Redesigning a minibinder against a bacterial DUF3144 protein

The starting design was an 82-residue minibinder that laid its third helix across a bacterial DUF3144 domain-containing protein, with its first helix and opening loop also reaching the target. Every structure and effect described here was computed, and none was measured.

Target sequence: MVKMTQDSISEDEVDVLYREMIDSFIDRANELSDQNSLENVGMALLFAASRFNAFVVSQHAENIDDYEKDIVKARDFFRSQYEEMLNENLEDYKKVYAKYHQFTRPQ

Starting binder: VRRLTFRDLYELAKRVVRRYARAQRAAGRGGSINLDDLTEEEFRRLLAEVREEDEELDEEQIRAIYAMFLRFRDLFAFFFAR

The two are predicted to dock like this:
């Protein structure tokens, strides 16, 4: 369905469009998981994200000396961002797991 | 009213962040710029300073640019507030 998206992006749509971008990557991961183990697909995603983010860091540097200085800061920044995102998602799946897999004892 | 894409919102928010960082450094608060201190009121004022004359923004667009800033505040701090 072609979206009627020729109007300006609204405040509410910023998060929606970001979520859609995330979901597009997840959709591709699910496709790959049809023929590959989930853990292999997860590692490939992690590598791809790190490679792309390294490219972004290199594009902000004006020369090799600036890039070398940026590497130290970039490692710290992206490591902490990934840790925060991972922790949030592990907690989300914990909450969903408890909701759908609660034990009920026999009465 | 001019249409703004997701990229346009990002670029306008980036201009605000760069302007804020420059103002903070000029005021002698250069070290670590904390974007948490950038209030919505200040954001709106800086946005008016950094937009081009042909970039008239309505209220909904301004709120969207501010939402973009909030969503990606850490990313903006890392790349554009140094």
């Amino acid at each position: 369905m072609v979206k009627m998206t020729q109007d300006s992006i609204s405040e509410d749509e910023v998060d929606v469009l970001y979520r859609e971008m995330i979901d597009s990557f997840i959709d591709r991961a699910n496709e790959l998981s049809d023929q590959n183990s989930l853990e292999n697909v997860g590692m490939a995603l992690l590598f791809a994200a790190s490679r792309f983010n390294a490219f972004v860091v290199s594009q902000h540097a004006e020369n090799i000396d600036d890039y070398e200085k940026d590497i130290v800061k970039a490692r710290d920044f992206f490591r902490s961002q990934y840790e925060e995102m991972l922790n949030e998602n592990l907690e989300d799946y914990k909450k969903v797991y408890a909701k759908y897999h609660q034990f009920t004892r026999p009465q | 009213v001019r249409r703004l894409t997701f990229r346009d919102l990002y670029e306008l928010a980036k201009r605000v962040v760069r302007r804020y960082a420059r103002a903070q450094r000029a005021a002698g608060r250069g070290g670590s710029i904390n974007l948490d201190d950038l209030t919505e009121e200040e954001f709106r004022r800086l946005l008016a300073e950094v937009r081009e004359e042909d970039e008239e923004l309505d209220e909904e667009q301004i709120r969207a640019i501010y939402a973009m800033f909030l969503r990606f505040r850490d990313l903006f701090a890392f790349f554009f507030a140094r």

The binder's opening loop and the start of helix 3 met a target loop running from Q6 to S10. The middle of helix 3 crossed target E11, V14, D15 and Y18, and its phenylalanine-rich end rested against target V56, V57, H60 and F77. Below, target residues are always labelled as such, and all others belong to the binder. Each candidate was made from the best design so far, the incumbent.

The first candidate combined E60K and Q61E in helix 3, where E60 touched target S10 and Q61 hydrogen-bonded to target S8. The prediction: a better binder, and the new incumbent. K60 added a hydrogen bond to the backbone of target S8, while E61 kept the glutamine's contacts. Lysine can donate such a bond and glutamate cannot, which may explain the pair's gain.

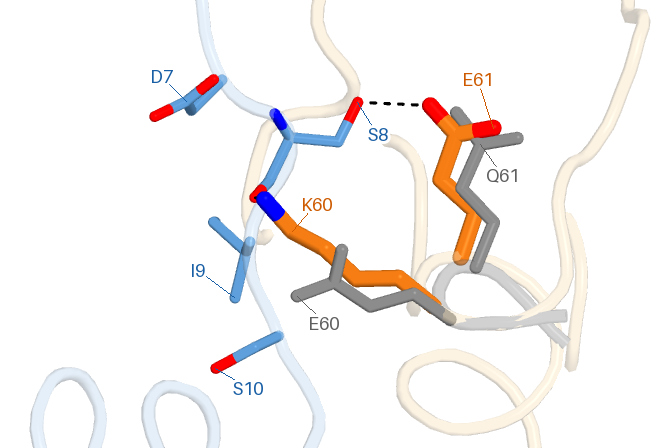
E60K and Q61E beside target S8 and S10, with old side chains gray, new ones orange and target residues blue. Dashes in these pictures mark polar contacts in a single prediction; the text follows the consensus of the predictions, so the two can differ.

Next came F72P and F79N, replacing rings that lay against target Y18 and target V56, V57 and H60, respectively. Against the incumbent, they were predicted to leave a far poorer binder. The candidate could not be placed reliably, but proline may have disturbed the helix, and asparagine probably suited the valines badly.

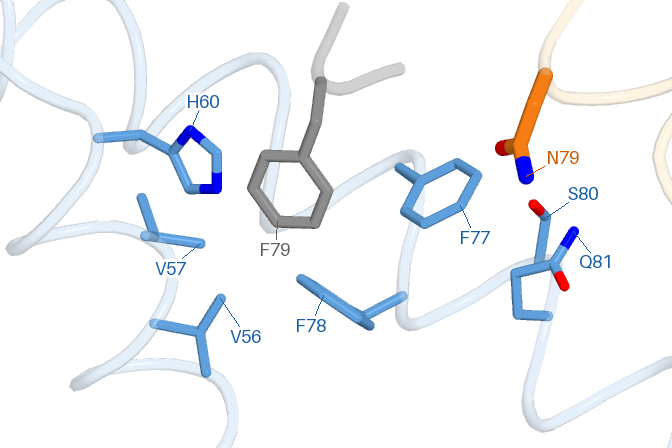
F79N, overlaid on the earlier design's pose, near target V56, V57 and H60.

F78E and F79H changed that same F79 and its neighbour, which touched target K73, A74 and F77. Swapped in, they severely impaired predicted binding. Again no dependable pose emerged. Polar side chains were probably poor cover for this largely hydrophobic patch.

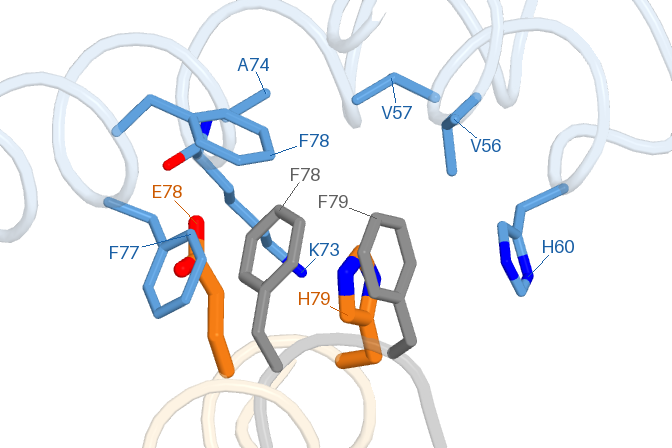
F78E and F79H, overlaid on the earlier design's pose, near target V57, H60, K73 and F77.

M68V and L75Y altered residues resting on target V14 and F77, respectively. The computed result was a worse binder. V68 still reached target V14, but Y75 only grazed target F77, suggesting that tyrosine fitted there less well than leucine.

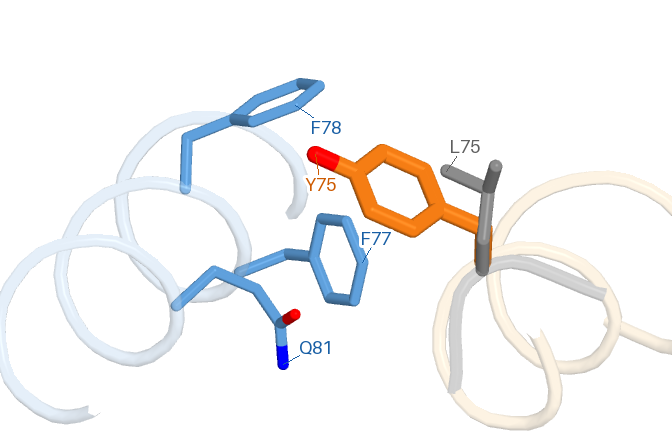
L75Y beside target F77, F78 and Q81.

R3G and R82Q changed both ends of the chain. R3 lay along target Q6, D7 and S8, while R82 by then had no lasting contact. The pair was predicted to improve on the incumbent, and was kept. G3 formed a backbone-to-backbone hydrogen bond with target Q6, and L4 gained another with target I9. Q82 brushed target K73, and M68 lost touch with target V14. Glycine's flexibility may have let the two backbones line up.

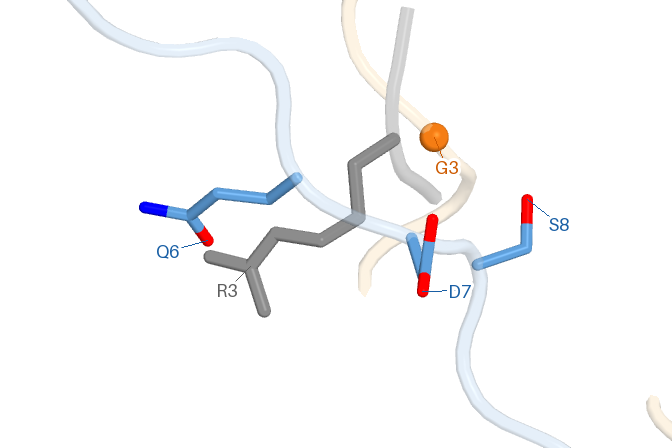
R3G beside target Q6, D7 and S8.

Y10F changed a helix 1 residue with no stable target partner, and L75R replaced the leucine on target F77. Together they left modelled binding about the same, so the incumbent stayed. R75 hydrogen-bonded to target Y18, perhaps offsetting lost packing, including that of A67 on target V14 and F79 on target V57.

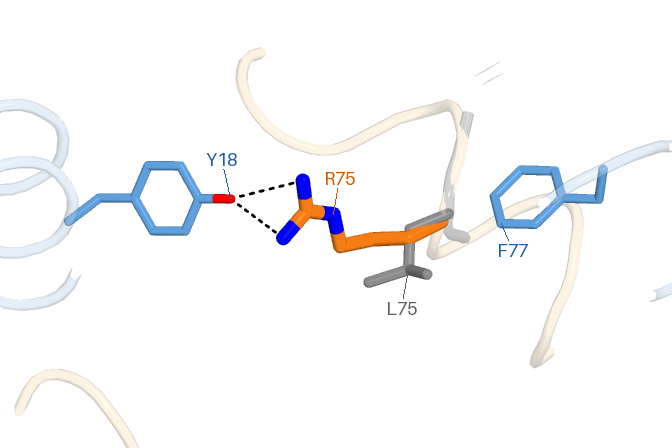
L75R with target Y18 and F77.

L9V shortened a helix 1 residue touching target I9, while D74P removed a negative charge near target E84. The prediction: a better binder, with both changes carried forward. V9 still met target I9, and P74 settled against target F77. L4, F6 and M68 gained contacts with target S8, I9 and V14, respectively, as A67 left target V14. Proline often strains a helix, but less repulsion and added packing may have outweighed that cost.

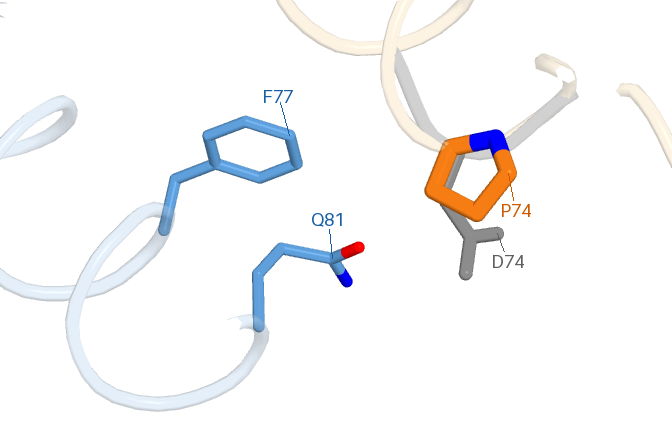
D74P beside target F77 and Q81.

The next candidate paired K14E, at a helix 1 position without steady target contact, with R71L. R71 formed a salt bridge to target D15 and leaned on target Y18. This candidate was predicted to bind better than the incumbent, and replaced it. E14 found no partner either, while L71 kept only the contact with target Y18. Exposed salt bridges often contribute little, and leucine may have suited the ring better, though the shift in overall charge could also have mattered.

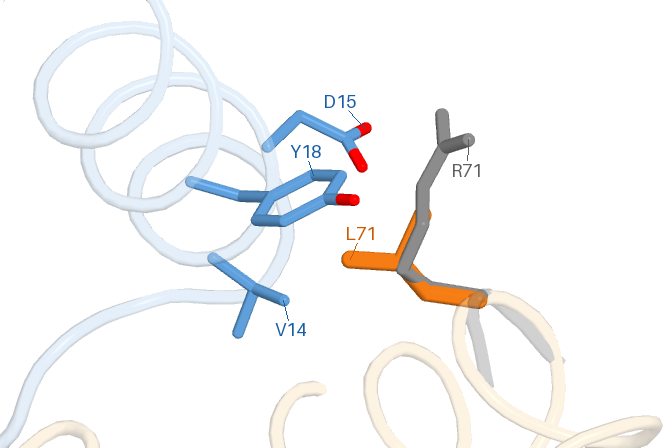
R71L beside target V14, D15 and Y18.

K60M replaced the lysine bonded to the backbone of target S8, and F72Y added a hydroxyl to a ring touching target Y18. These changes impaired predicted binding. Both positions kept their packing, but methionine could not supply the hydrogen bond, a plausible source of the loss.

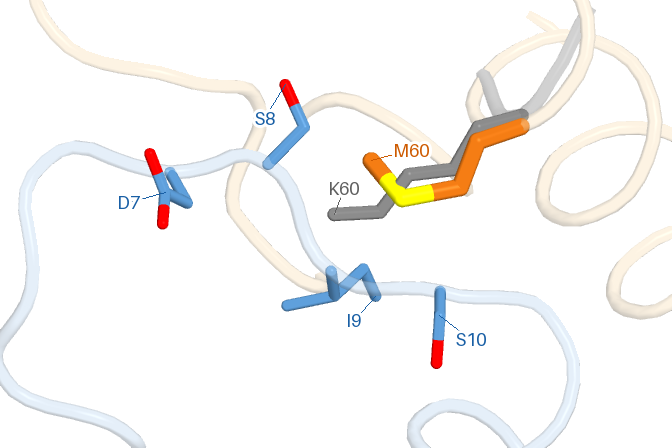
K60M beside target S8 and S10.

E61Q and P74D restored two starting residues, where E61 bonded to target S8 and P74 touched target F77. The modelled outcome was a worse binder. Q61 preserved the bond, whereas D74 traded contact with the ring for a place near target E84, probably reviving the repulsion.

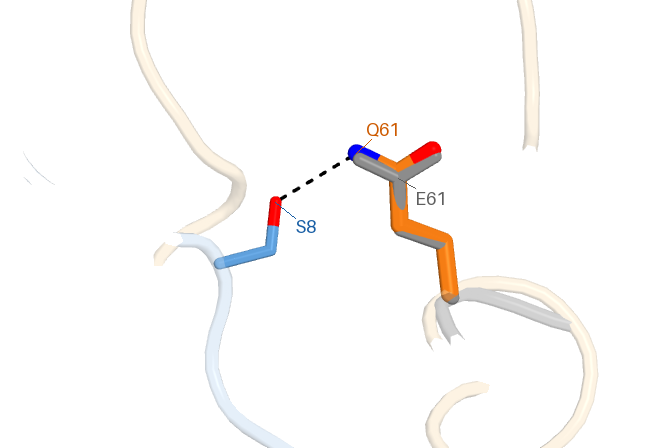
E61Q beside target S8.

F6L replaced a helix 1 ring spanning target I9, V14, L17 and Y18, and L71R replaced the leucine on target Y18. Compared with the incumbent, this was predicted to be a poorer binder. L6 reached only target V14 and L17, and P74 lost target F77. R71 regained its salt bridge to target D15, which apparently did not compensate for the thinner packing.

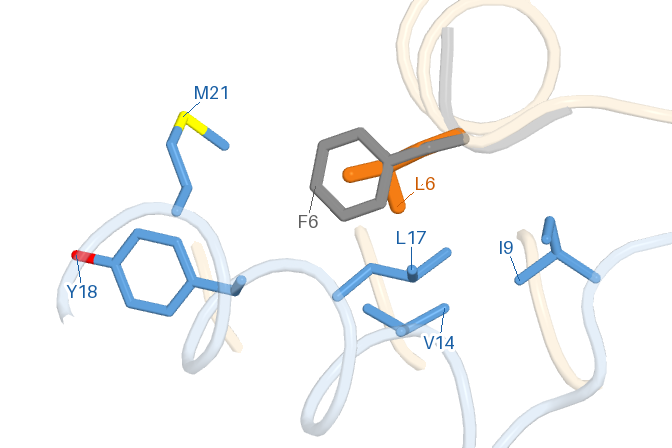
F6L among target I9, V14, L17 and Y18.

G3L and L75I changed the glycine bonded to target Q6 and the leucine on target F77. Swapped in, they sharply weakened computed binding. L3 touched target Q6 and D7 without the backbone bond, while I75 still met target F77 and K60 gained a salt bridge to target D7. A side chain at position 3 may have prevented the loop shape that glycine allowed.

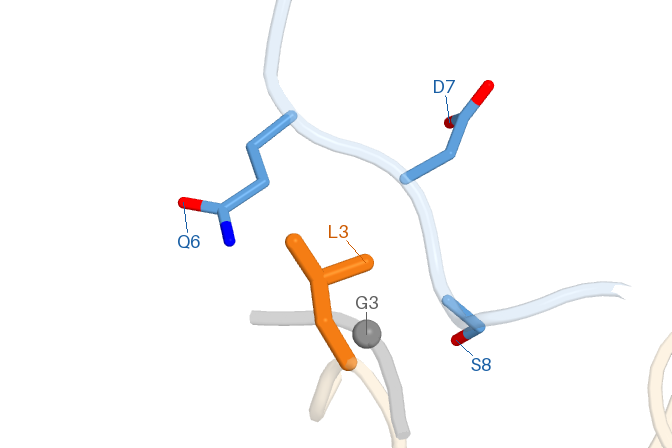
G3L beside target Q6, D7 and S8.

L71I and Q82D altered the leucine against target Y18 and the terminal glutamine that grazed target K73. The prediction: a worse binder. I71 touched target D15 and Y18, and D82 had no lasting partner. The contacts offer no clear explanation, although isoleucine generally favors helices less than leucine does.

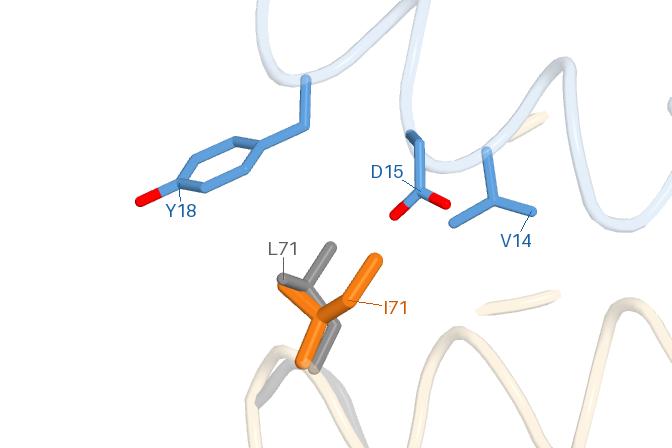
L71I beside target V14, D15 and Y18.

G3L returned with F79K, changing the glycine paired with target Q6 and the ring on target V56, V57 and H60. The candidate was predicted to bind far more poorly than the incumbent. L3 again lacked the backbone bond, and K79 bonded through its backbone to target H60 but left the valines. F78 gained target V57, while L4 and P74 lost their packing on target S8 and F77. Both ends of the interface probably suffered.

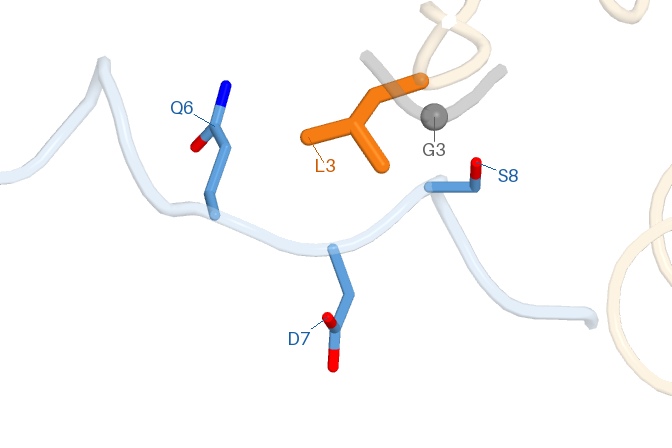
G3L with target Q6, D7 and S8.

K60Y and P74T replaced the lysine at target S8 and S10 and the proline on target F77. Together they reduced expected binding. Y60 made no steady contact, and T74 only skimmed target F77 and Q81, so either loosened site could have been responsible.

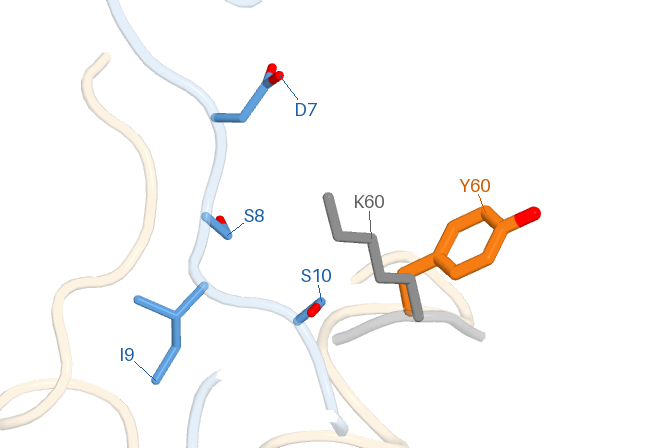
K60Y near target S8 and S10.

G3Q and F78L changed the glycine bonded to target Q6 and the ring on target K73, A74 and F77. The computed verdict was a much worse binder. Q3 touched target D7 without the backbone bond, and L78 exchanged target A74 for target F78. Polar glutamine lacked the same bond as leucine and arginine, suggesting that it depended on glycine's backbone freedom.

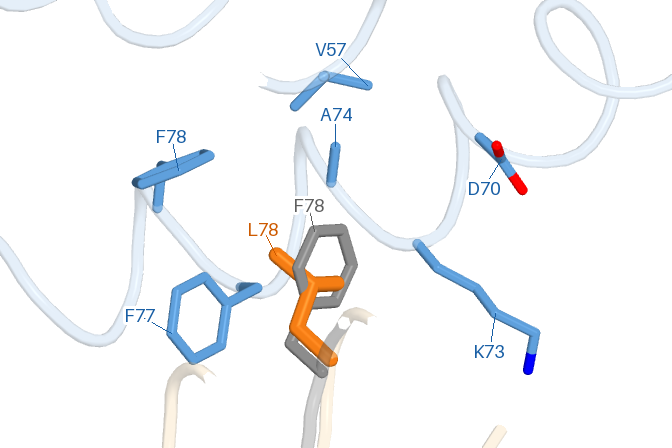
F78L among target K73, A74, F77 and F78.

M68Q and F79L replaced the methionine on target V14 and the ring on target V56, V57 and H60. Against the incumbent, they were predicted to leave a far weaker binder, with no trustworthy pose. Hydrophobicity alone may be insufficient at position 79, though the polar glutamine could also have been at fault.

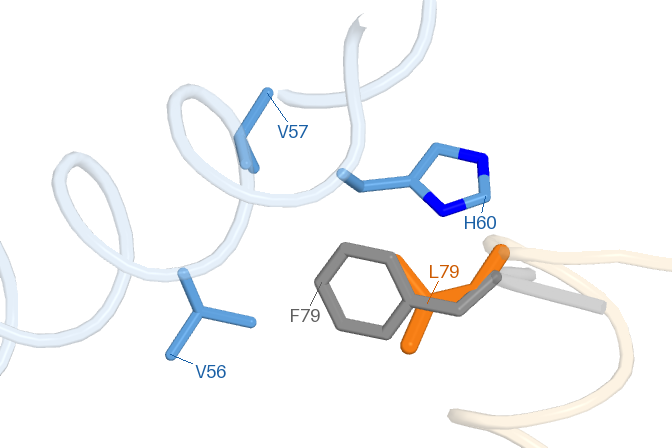
F79L near target V56, V57 and H60.

E61Q and P74W revisited the glutamate bonded to target S8 and the proline on target F77. Swapped in, they greatly impaired modelled binding. Q61 kept its bond, but W74 scarcely reached target F77 and Q81. L4 lost its packing on target S8, while F79 gained a backbone hydrogen bond to target H60. Tryptophan was perhaps too bulky to sit where proline had.

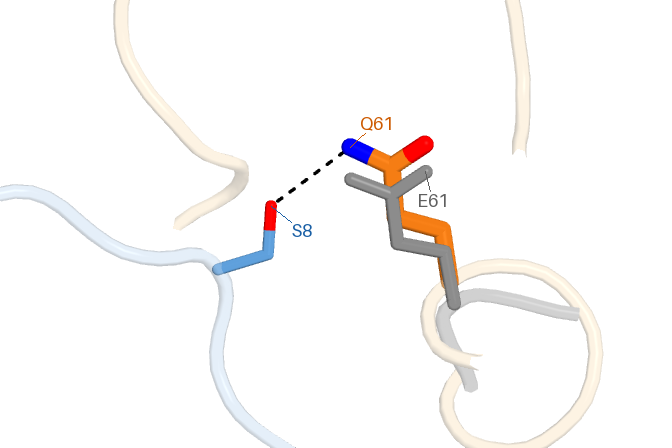
E61Q with target S8.

The best design overall carried R3G, L9V, K14E, E60K, Q61E, R71L, D74P and R82Q. It was predicted to bind far better than the start, with a confidently modelled interface.

Final binder: VRGLTFRDVYELAERVVRRYARAQRAAGRGGSINLDDLTEEEFRRLLAEVREEDEELDEKEIRAIYAMFLLFRPLFAFFFAQ

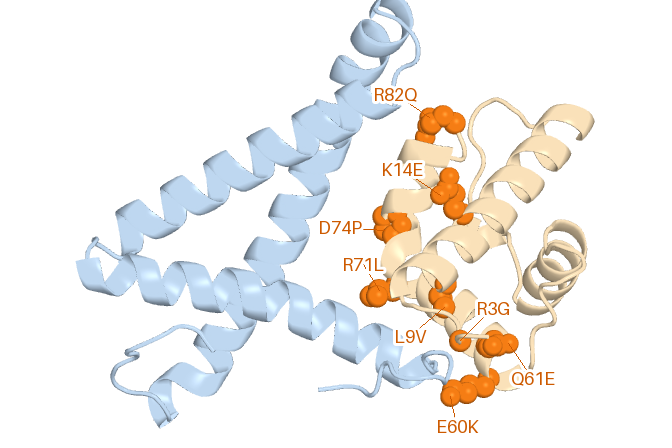
The final complex, with the target pale blue, the binder pale orange and side chains that differ from the start as orange spheres.

Because changes came in pairs, preferences at single positions remain inferences. Along the target's Q6 to S10 loop, the predictions favor hydrogen bonding: glycine at binder position 3, backbone pairing through L4, and K60 and E61 beside target S8. Around target V14, L17 and Y18, they favor hydrophobic cover from F6, M68, L71 and F72, even at the cost of a salt bridge to target D15. Against target F77 and the patch around target V56, V57 and H60, they favor a compact proline at binder position 74, leucine at 75 and phenylalanines at 78 and 79.

The predictions argue against adding a side chain at position 3, placing aspartate or a bulky ring at 74, and replacing the rings at 78 and 79 with smaller or polar groups. Every candidate that gave up G3, F78 or F79 was predicted to bind far worse.